Q: The target is Ktr system potassium uptake protein A, from Bacillota.

Target sequence: MKSILLIGLGRFGKHLARMLSTYDHDILAIDMDEEKVNEVLPYVANAEIGHITSEAYIASLGVNNFDVCIVAIGDNFQNSLEATALLKEHGAKYVISRADSDSHAKLLRLVGADETVYPEKDRANRLAVQLSSKSVLDYYELTPNYSIYEIPVPGKWVGKSIGEIGVRTNYNVSVLAVKAKDCTTDLLPMPKADYVFNAGETIIVFGHKDDVNRLINTV

Starting minibinder: MTQRELEELAAAAAAFLWEKFGRAGVTPAEFKRLRRDFAYDPDFVRQDPEAARIMQVVHAEAVIMLS

Modelled complex:
């Protein structure tokens, strides 16, 4: 559970508020636009209209009492920077600010953001990996060296069990799940060594990038 | 990489996996148990302690996310 202040309820901020509400957090959501505030009220118990670049308003919020303050303003460069600076000036413990460019991210850090997020760049990078790899269906970079991949079952594995293949011993990867050929509702989490792969299945694998790349390229 | 940076990345990984498992009908309780059982599997921990530690942080973040 975290106490979260969320400023800016445009498209990104609204979706973030909705997703955060599926967790056990105390959320205060703020926008200057009444309609945007009204749109999140079904999801967020505490939402209010506020002048987010007013020092008096920011001071009134007690921003130092929140675990995280998020500036999700996407359409107004000046308001993004001003809100970020005001939060930090008034003792915010941790400020995450949405960036629209690399230069915007740099300026946000200079005025006080502890972290920046650039959603369009992050999604574009993921899409580029998906489009540039013939075998990768989905991909998540967990650390510089470890990733989670969704890939088709290698052709050499079809008809063999995990134990016969030696997935951990010969490939140094872990199978987190198998999705059946008709994959709308069929996911087998954590298959055991006696599980035999079938044609058309996909797997979710975790491992070192070099090992997963070797697997993908071995076909 | 700092512990804080690892925790942030692990939280995002937990959310990424939750999107896939939840769409397939895995309940929050099942998902948290599956993350625990994987991350603390003795054979996994012995084979790749670094990978296991990373996935133990992913499990901790999944518990927070779904509690």
């Amino acid at each position: 559970m975290k106490s979260i202040l969320l400023i800016g309820l445009g498209r990104f901020g609204k979706h973030l508020a909705r997703m955060l509400s599926t967790y056990d957090h105390d959320i205060l959501a703020i926008d200057m636009d009444e309609e945007k505030v009204n749109e999140v009220l079904p999801y967020v118990a505490n939402a209010e209209i506020g002048h987010i670049t007013s020092e008096a308003y920011i001071a009134s919020l007690g921003v130092n009492n929140f675990d995280v303050c998020i500036v999700a303003i996407g359409d107004n460069f000046q308001n993004s920077l001003e809100a970020t600076a005001l939060l930090k000036e008034h003792g915010a413990k941790y400020v995450i600010s949405r960036a629209d460019s690399d230069s915007h991210a740099k300026l946000l850090r200079l005025v006080g953001a502890d972290e920046t997020v650039y959603p369009e760049k992050d999604r574009a990078n993921r899409l580029a990996v998906q489009l540039s790899s013939k075998s990768v269906l989905d991909y998540y970079e967990l650390t510089p060296n470890y990733s989670i991949y969704e890939i088709p079952v290698p052709g050499k594995w079809v008809g063999k069990s995990i134990g016969e293949i030696g997935v951990r011993t010969n490939y140094n990867v872990s199978v987190l799940a198998v999705k059946a050929k008709d994959c709308t509702t069929d996911l087998l989490p954590m298959p055991k060594a006696d599980y035999v792969f079938n044609a058309g299945e996909t797997i979710i694998v975790f491992g070192h990038k070099d090992d997963v790349n070797r697997l993908i390229n071995t076909v | 990489m700092t512990q804080r940076e690892l925790e942030e990345l692990a939280a995002a990984a937990a959310a990424f996996l939750w999107e896939k498992f939840g769409r397939a009908g895995v309940t929050p309780a099942e998902f948290k148990r599956l993350r625990r059982d994987f991350a603390y599997d003795p054979d996994f921990v012995r084979q790749d302690p670094e990978a296991a530690r990373i996935m133990q942080v992913v499990h901790a973040e999944a518990v927070i996310m779904l509690s």

A: Every structure and outcome here is a computed prediction, with no laboratory measurement behind it.

Q: In which direction does mutating the binder's alanine 51 to glycine push binding?

A: Sharply upward, by prediction, so this becomes the current lead. Ala51, in helix 4, rests against the target's Tyr146 and Phe206. Gly51 instead hydrogen-bonds to that tyrosine through its backbone, and binder Asp48 settles against the ring, although some contacts elsewhere are lost. Removing the methyl group may let the helix sit closer.

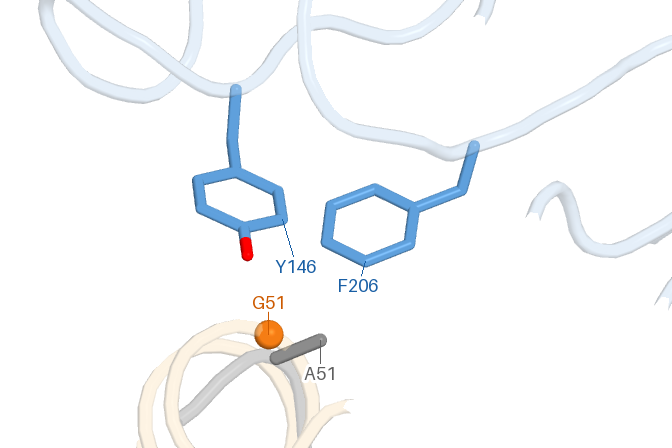
Alanine 51 to glycine, with the old side chain in gray, the new residue in orange, and target Tyr146 and Phe206 in blue. Each close-up shows one of several predicted models, with close polar atoms joined by dashes; a bond that most other predictions lack is treated as absent in the text.

Q: Is aspartate 43 to serine positive, negative or null for affinity?

A: Negative, the prediction says. Asp43, in helix 3, only grazes target Arg168, whereas serine hydrogen-bonds to it. The contacts don't explain the decline.

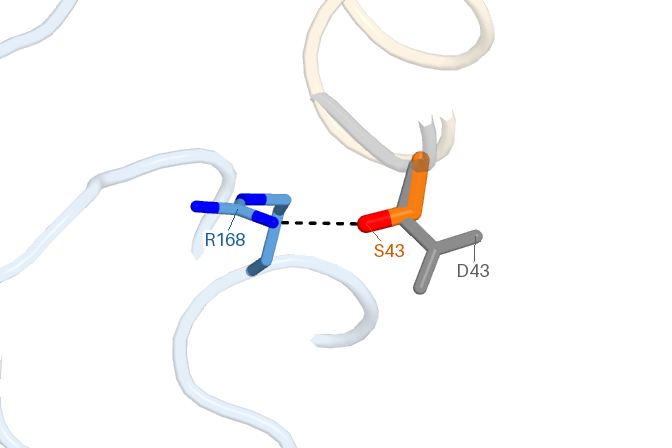
Aspartate 43 to serine near target Arg168, with the old binder laid onto the new pose.

Q: Would methionine 55 to tyrosine disrupt binding?

A: Yes, predicted binding suffers badly. Met55, in helix 4, lies against target Phe206, and the variant cannot be placed reliably. A rigid ring may not fit where flexible methionine does.

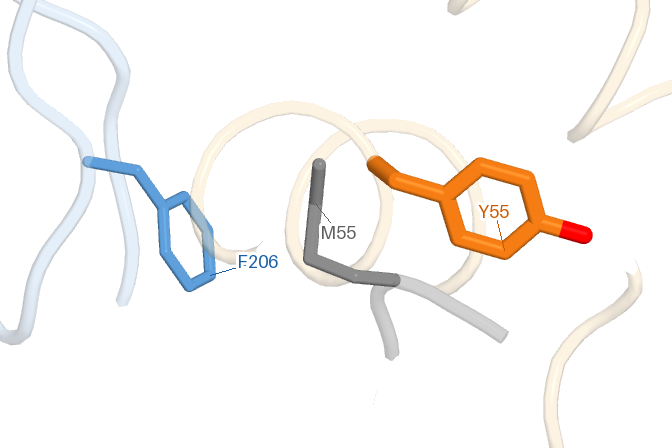
Methionine 55 to tyrosine near target Phe206, overlaid on the earlier pose.

Q: Which way does phenylalanine 21 to aspartate move binding?

A: Far downward, as modelled. Phe21, in helix 1, nestles against the target's Leu176, Ala177, Leu187 and Pro189. No dependable arrangement emerges with aspartate, probably because burying a charge in this nonpolar patch is costly.

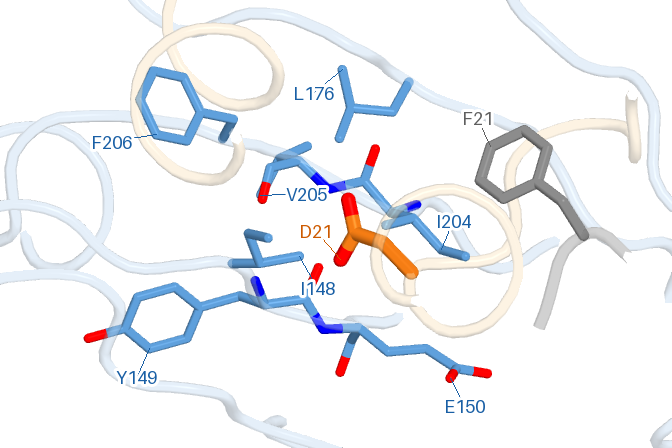
Phenylalanine 21 to aspartate near target Ile148, Leu176 and Ile204, overlaid on the earlier pose.

Q: How does phenylalanine 44 to glutamine rate for affinity?

A: Strongly negative, by prediction. The ring in helix 3 leans on target Arg168 and Phe206, and without it the binder's placement becomes uncertain. Polar glutamine presumably cannot replace an aromatic face, which suits both neighbors.

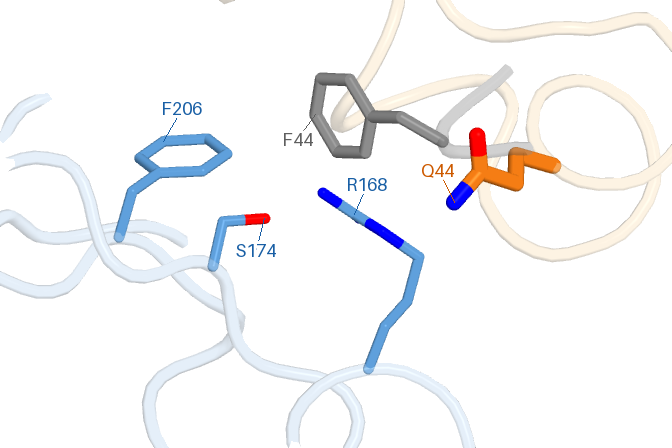
Phenylalanine 44 to glutamine near target Arg168, Ser174 and Phe206, overlaid on the earlier pose.

Q: Would alanine 12 to isoleucine disrupt binding?

A: Yes, severe disruption is predicted. Ala12, in helix 1, just brushes target Tyr140, and the variant finds no convincing placement. There may be too little room for a branched side chain.

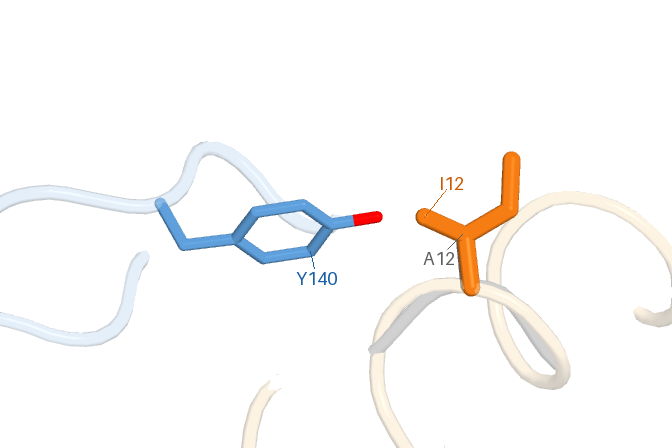
Alanine 12 to isoleucine near target Tyr140, overlaid on the earlier pose.

Q: In which direction does leucine 9 to arginine push binding?

A: Upward, as computed, and it joins Gly51 in the current lead. Leu9, in helix 1, only skims target Tyr140 and Leu142. Arg9 makes a backbone hydrogen bond to the former and lies against the latter, perhaps helped by its long aliphatic stem. Contacts elsewhere both form and break, and the hydrogen bond from binder Gly51 is among those lost.

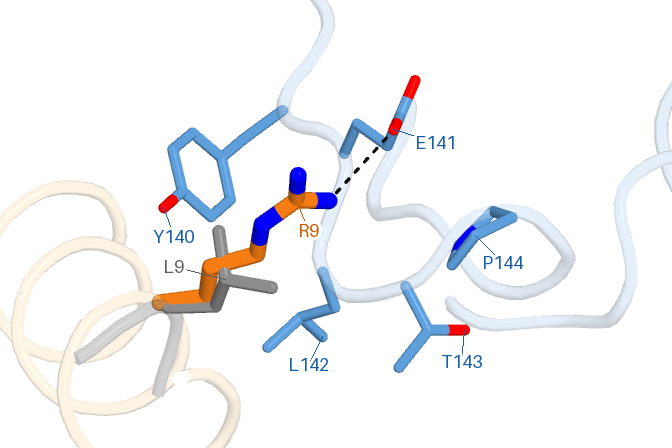
Leucine 9 to arginine near target Tyr140, Glu141 and Leu142, with the old binder laid onto the new pose.

Q: Rate valine 58 to alanine for affinity.

A: Strongly negative in the prediction. Val58, in helix 4, meets target Leu142, while alanine keeps no stable contact. The binder shifts, and its Ala13 also leaves that leucine, suggesting that valine's bulk helps seat the helices.

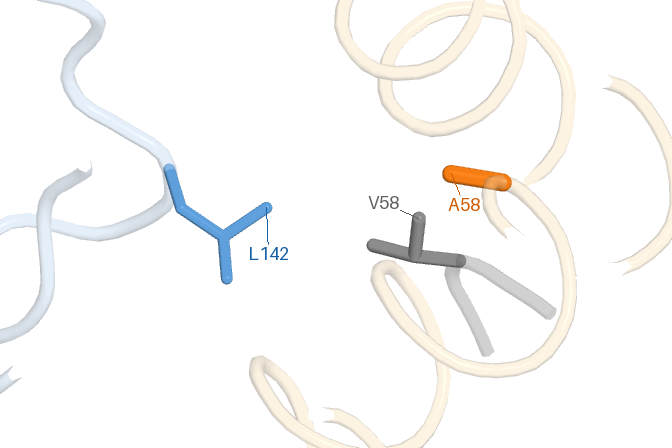
Valine 58 to alanine near target Leu142.

Q: Would phenylalanine 16 to leucine disrupt binding?

A: No, modelled binding looks undisturbed, and the current lead keeps Phe16. From helix 1, its ring reaches the target's Arg126, Asp138, Tyr139, Tyr140 and Ile148. Leucine retains only Tyr140, so the wider reach may add little.

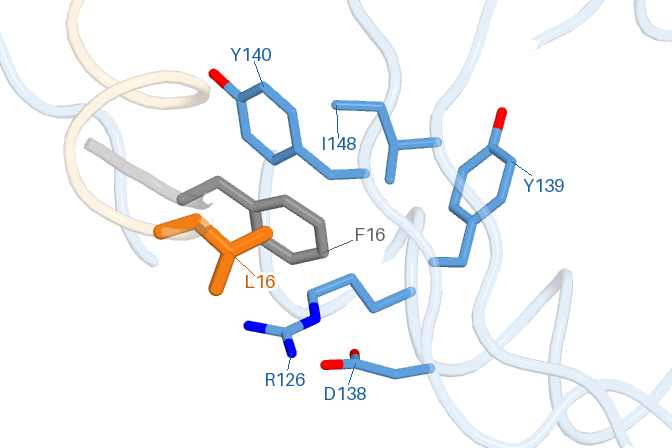
Phenylalanine 16 to leucine near target Arg126, Asp138, Tyr139, Tyr140 and Ile148.

Q: Which way does alanine 12 to glycine move binding?

A: Upward, by prediction, so Gly12 is carried forward. In the current lead going into this round, Ala12 presses on target Tyr140, whereas glycine hardly meets it. Glycine usually costs helix stability, but giving that ring room seems to matter more.

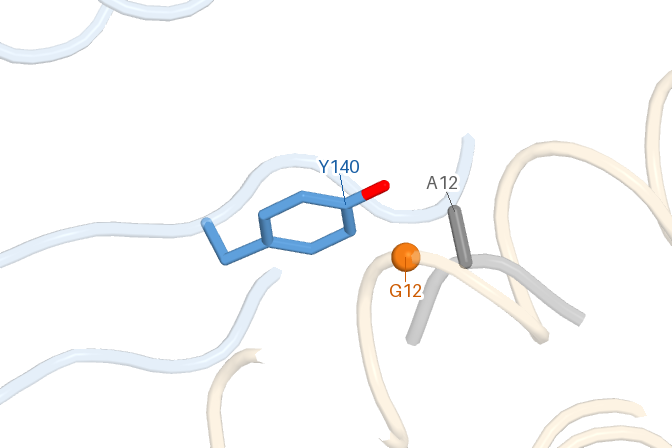
Alanine 12 to glycine near target Tyr140.

Q: Is glutamate 8 to aspartate positive, negative or null for affinity?

A: Null is the expectation, and the mutation is not kept. Glu8, in helix 1, lightly touches target Glu115, Thr116 and Tyr140. Aspartate forms a salt bridge with target Arg109 and a hydrogen bond to Thr116, but these may only repay the cost of shedding water.

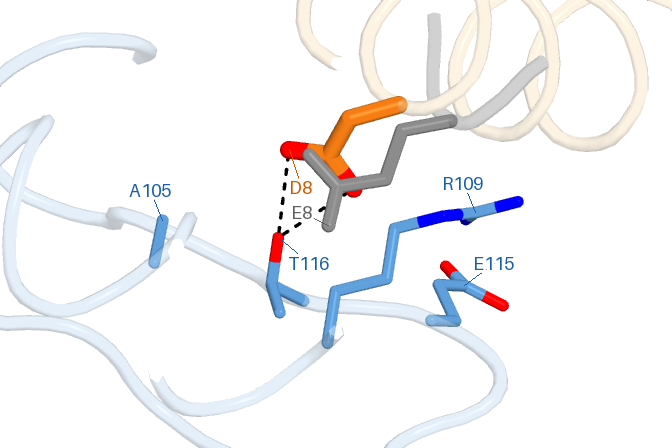
Glutamate 8 to aspartate near target Arg109, Glu115 and Thr116.

Q: Would aspartate 43 to leucine disrupt binding?

A: No, predicted binding holds about level, and Asp43 stays. Leucine lies along target Arg168, which aspartate scarcely reaches. Since leucine also removes the negative charge, charge loss alone is unlikely to explain the serine result.

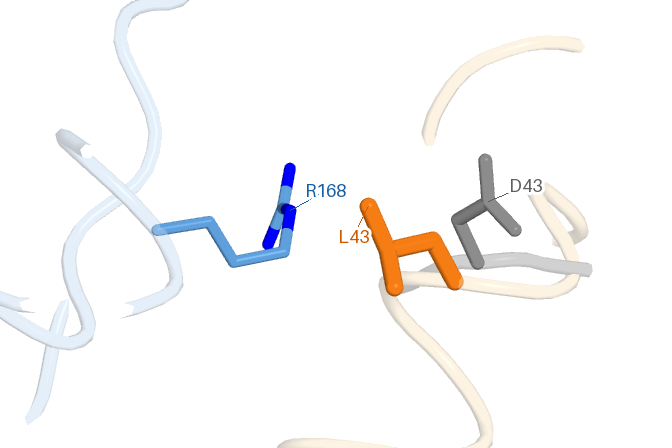
Aspartate 43 to leucine near target Arg168.

Q: In which direction does glycine 12 to leucine push binding?

A: Downward, as modelled. Leucine turns a faint touch on target Tyr140 into firm contact. Together with the alanine and isoleucine results, this suggests that clearance is worth more here than packing.

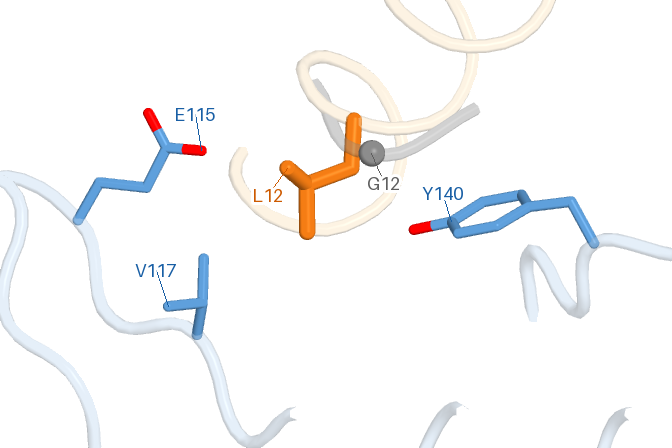
Glycine 12 to leucine near target Glu115, Val117 and Tyr140.

Q: How does glycine 51 to tryptophan rate for affinity?

A: Strongly negative, as computed. Tryptophan presses against target Tyr146 and Phe206, which Gly51 now only grazes, and binder Phe44 loses its contact with Phe206. The large ring probably props apart surfaces that fit best with no side chain between them.

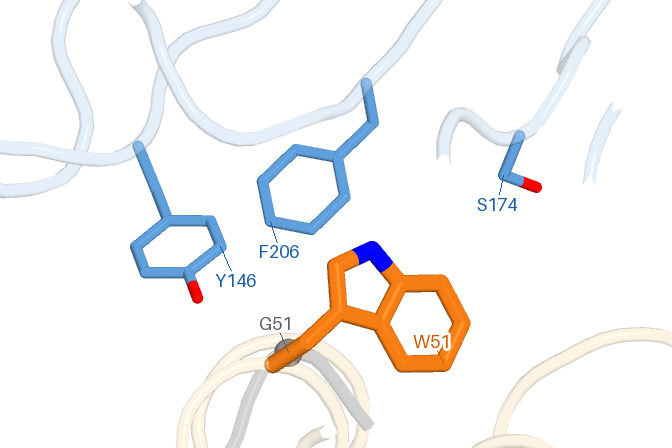
Glycine 51 to tryptophan near target Tyr146, Ser174 and Phe206.

Q: Would phenylalanine 38 to leucine disrupt binding?

A: No, little change is predicted, and Phe38 remains. From helix 2, it covers the target's Ser174, Leu176, Met190 and Phe206. Leucine keeps Ser174 and Met190, while binder Phe21 picks up target Leu176, which may compensate.

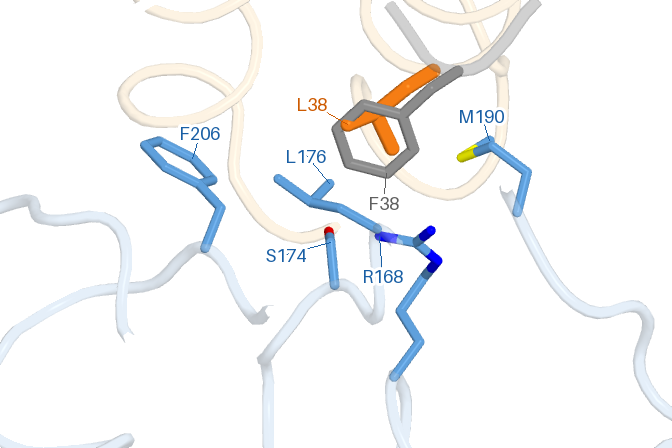
Phenylalanine 38 to leucine near target Ser174, Leu176, Met190 and Phe206.

Q: Which design ranks best overall?

A: The one combining alanine 51 to glycine, leucine 9 to arginine and alanine 12 to glycine. It ranks far above the start, with a confidently predicted interface.

Its sequence: MTQRELEERAAGAAAFLWEKFGRAGVTPAEFKRLRRDFAYDPDFVRQDPEGARIMQVVHAEAVIMLS

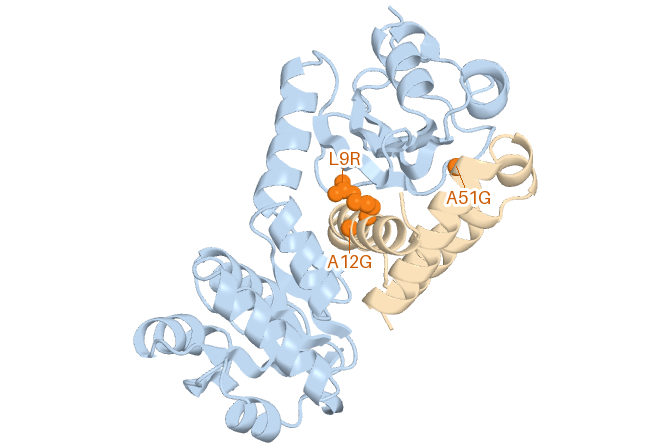
The whole final complex, with the target pale blue, the binder pale orange and the side chains that differ from the start as orange spheres.

Q: What does this target want from a binder?

A: The predictions favor nonpolar cover for the target's strands and nearby loops. On the binder, that means Phe21 against target Ala177, Leu187 and Pro189, aromatic Phe44 against target Arg168 and Phe206, flexible Met55 against that same phenylalanine, and Val58 reaching target Leu142. Binder positions 16 and 38 each accept leucine as well as phenylalanine.

They also favor glycine at binder positions 12 and 51, opposite target Tyr140 and Tyr146, and arginine at position 9. In the best design, that arginine forms a salt bridge with target Asp122 and a hydrogen bond to the backbone of target Glu141.

The changes to avoid in the binder appear to be added bulk at 12, 51 or 55, polar replacements at 21 or 44, serine at 43 and a shorter side chain at 58. Extra contacts alone, as at 8 and 43, bring no predicted gain.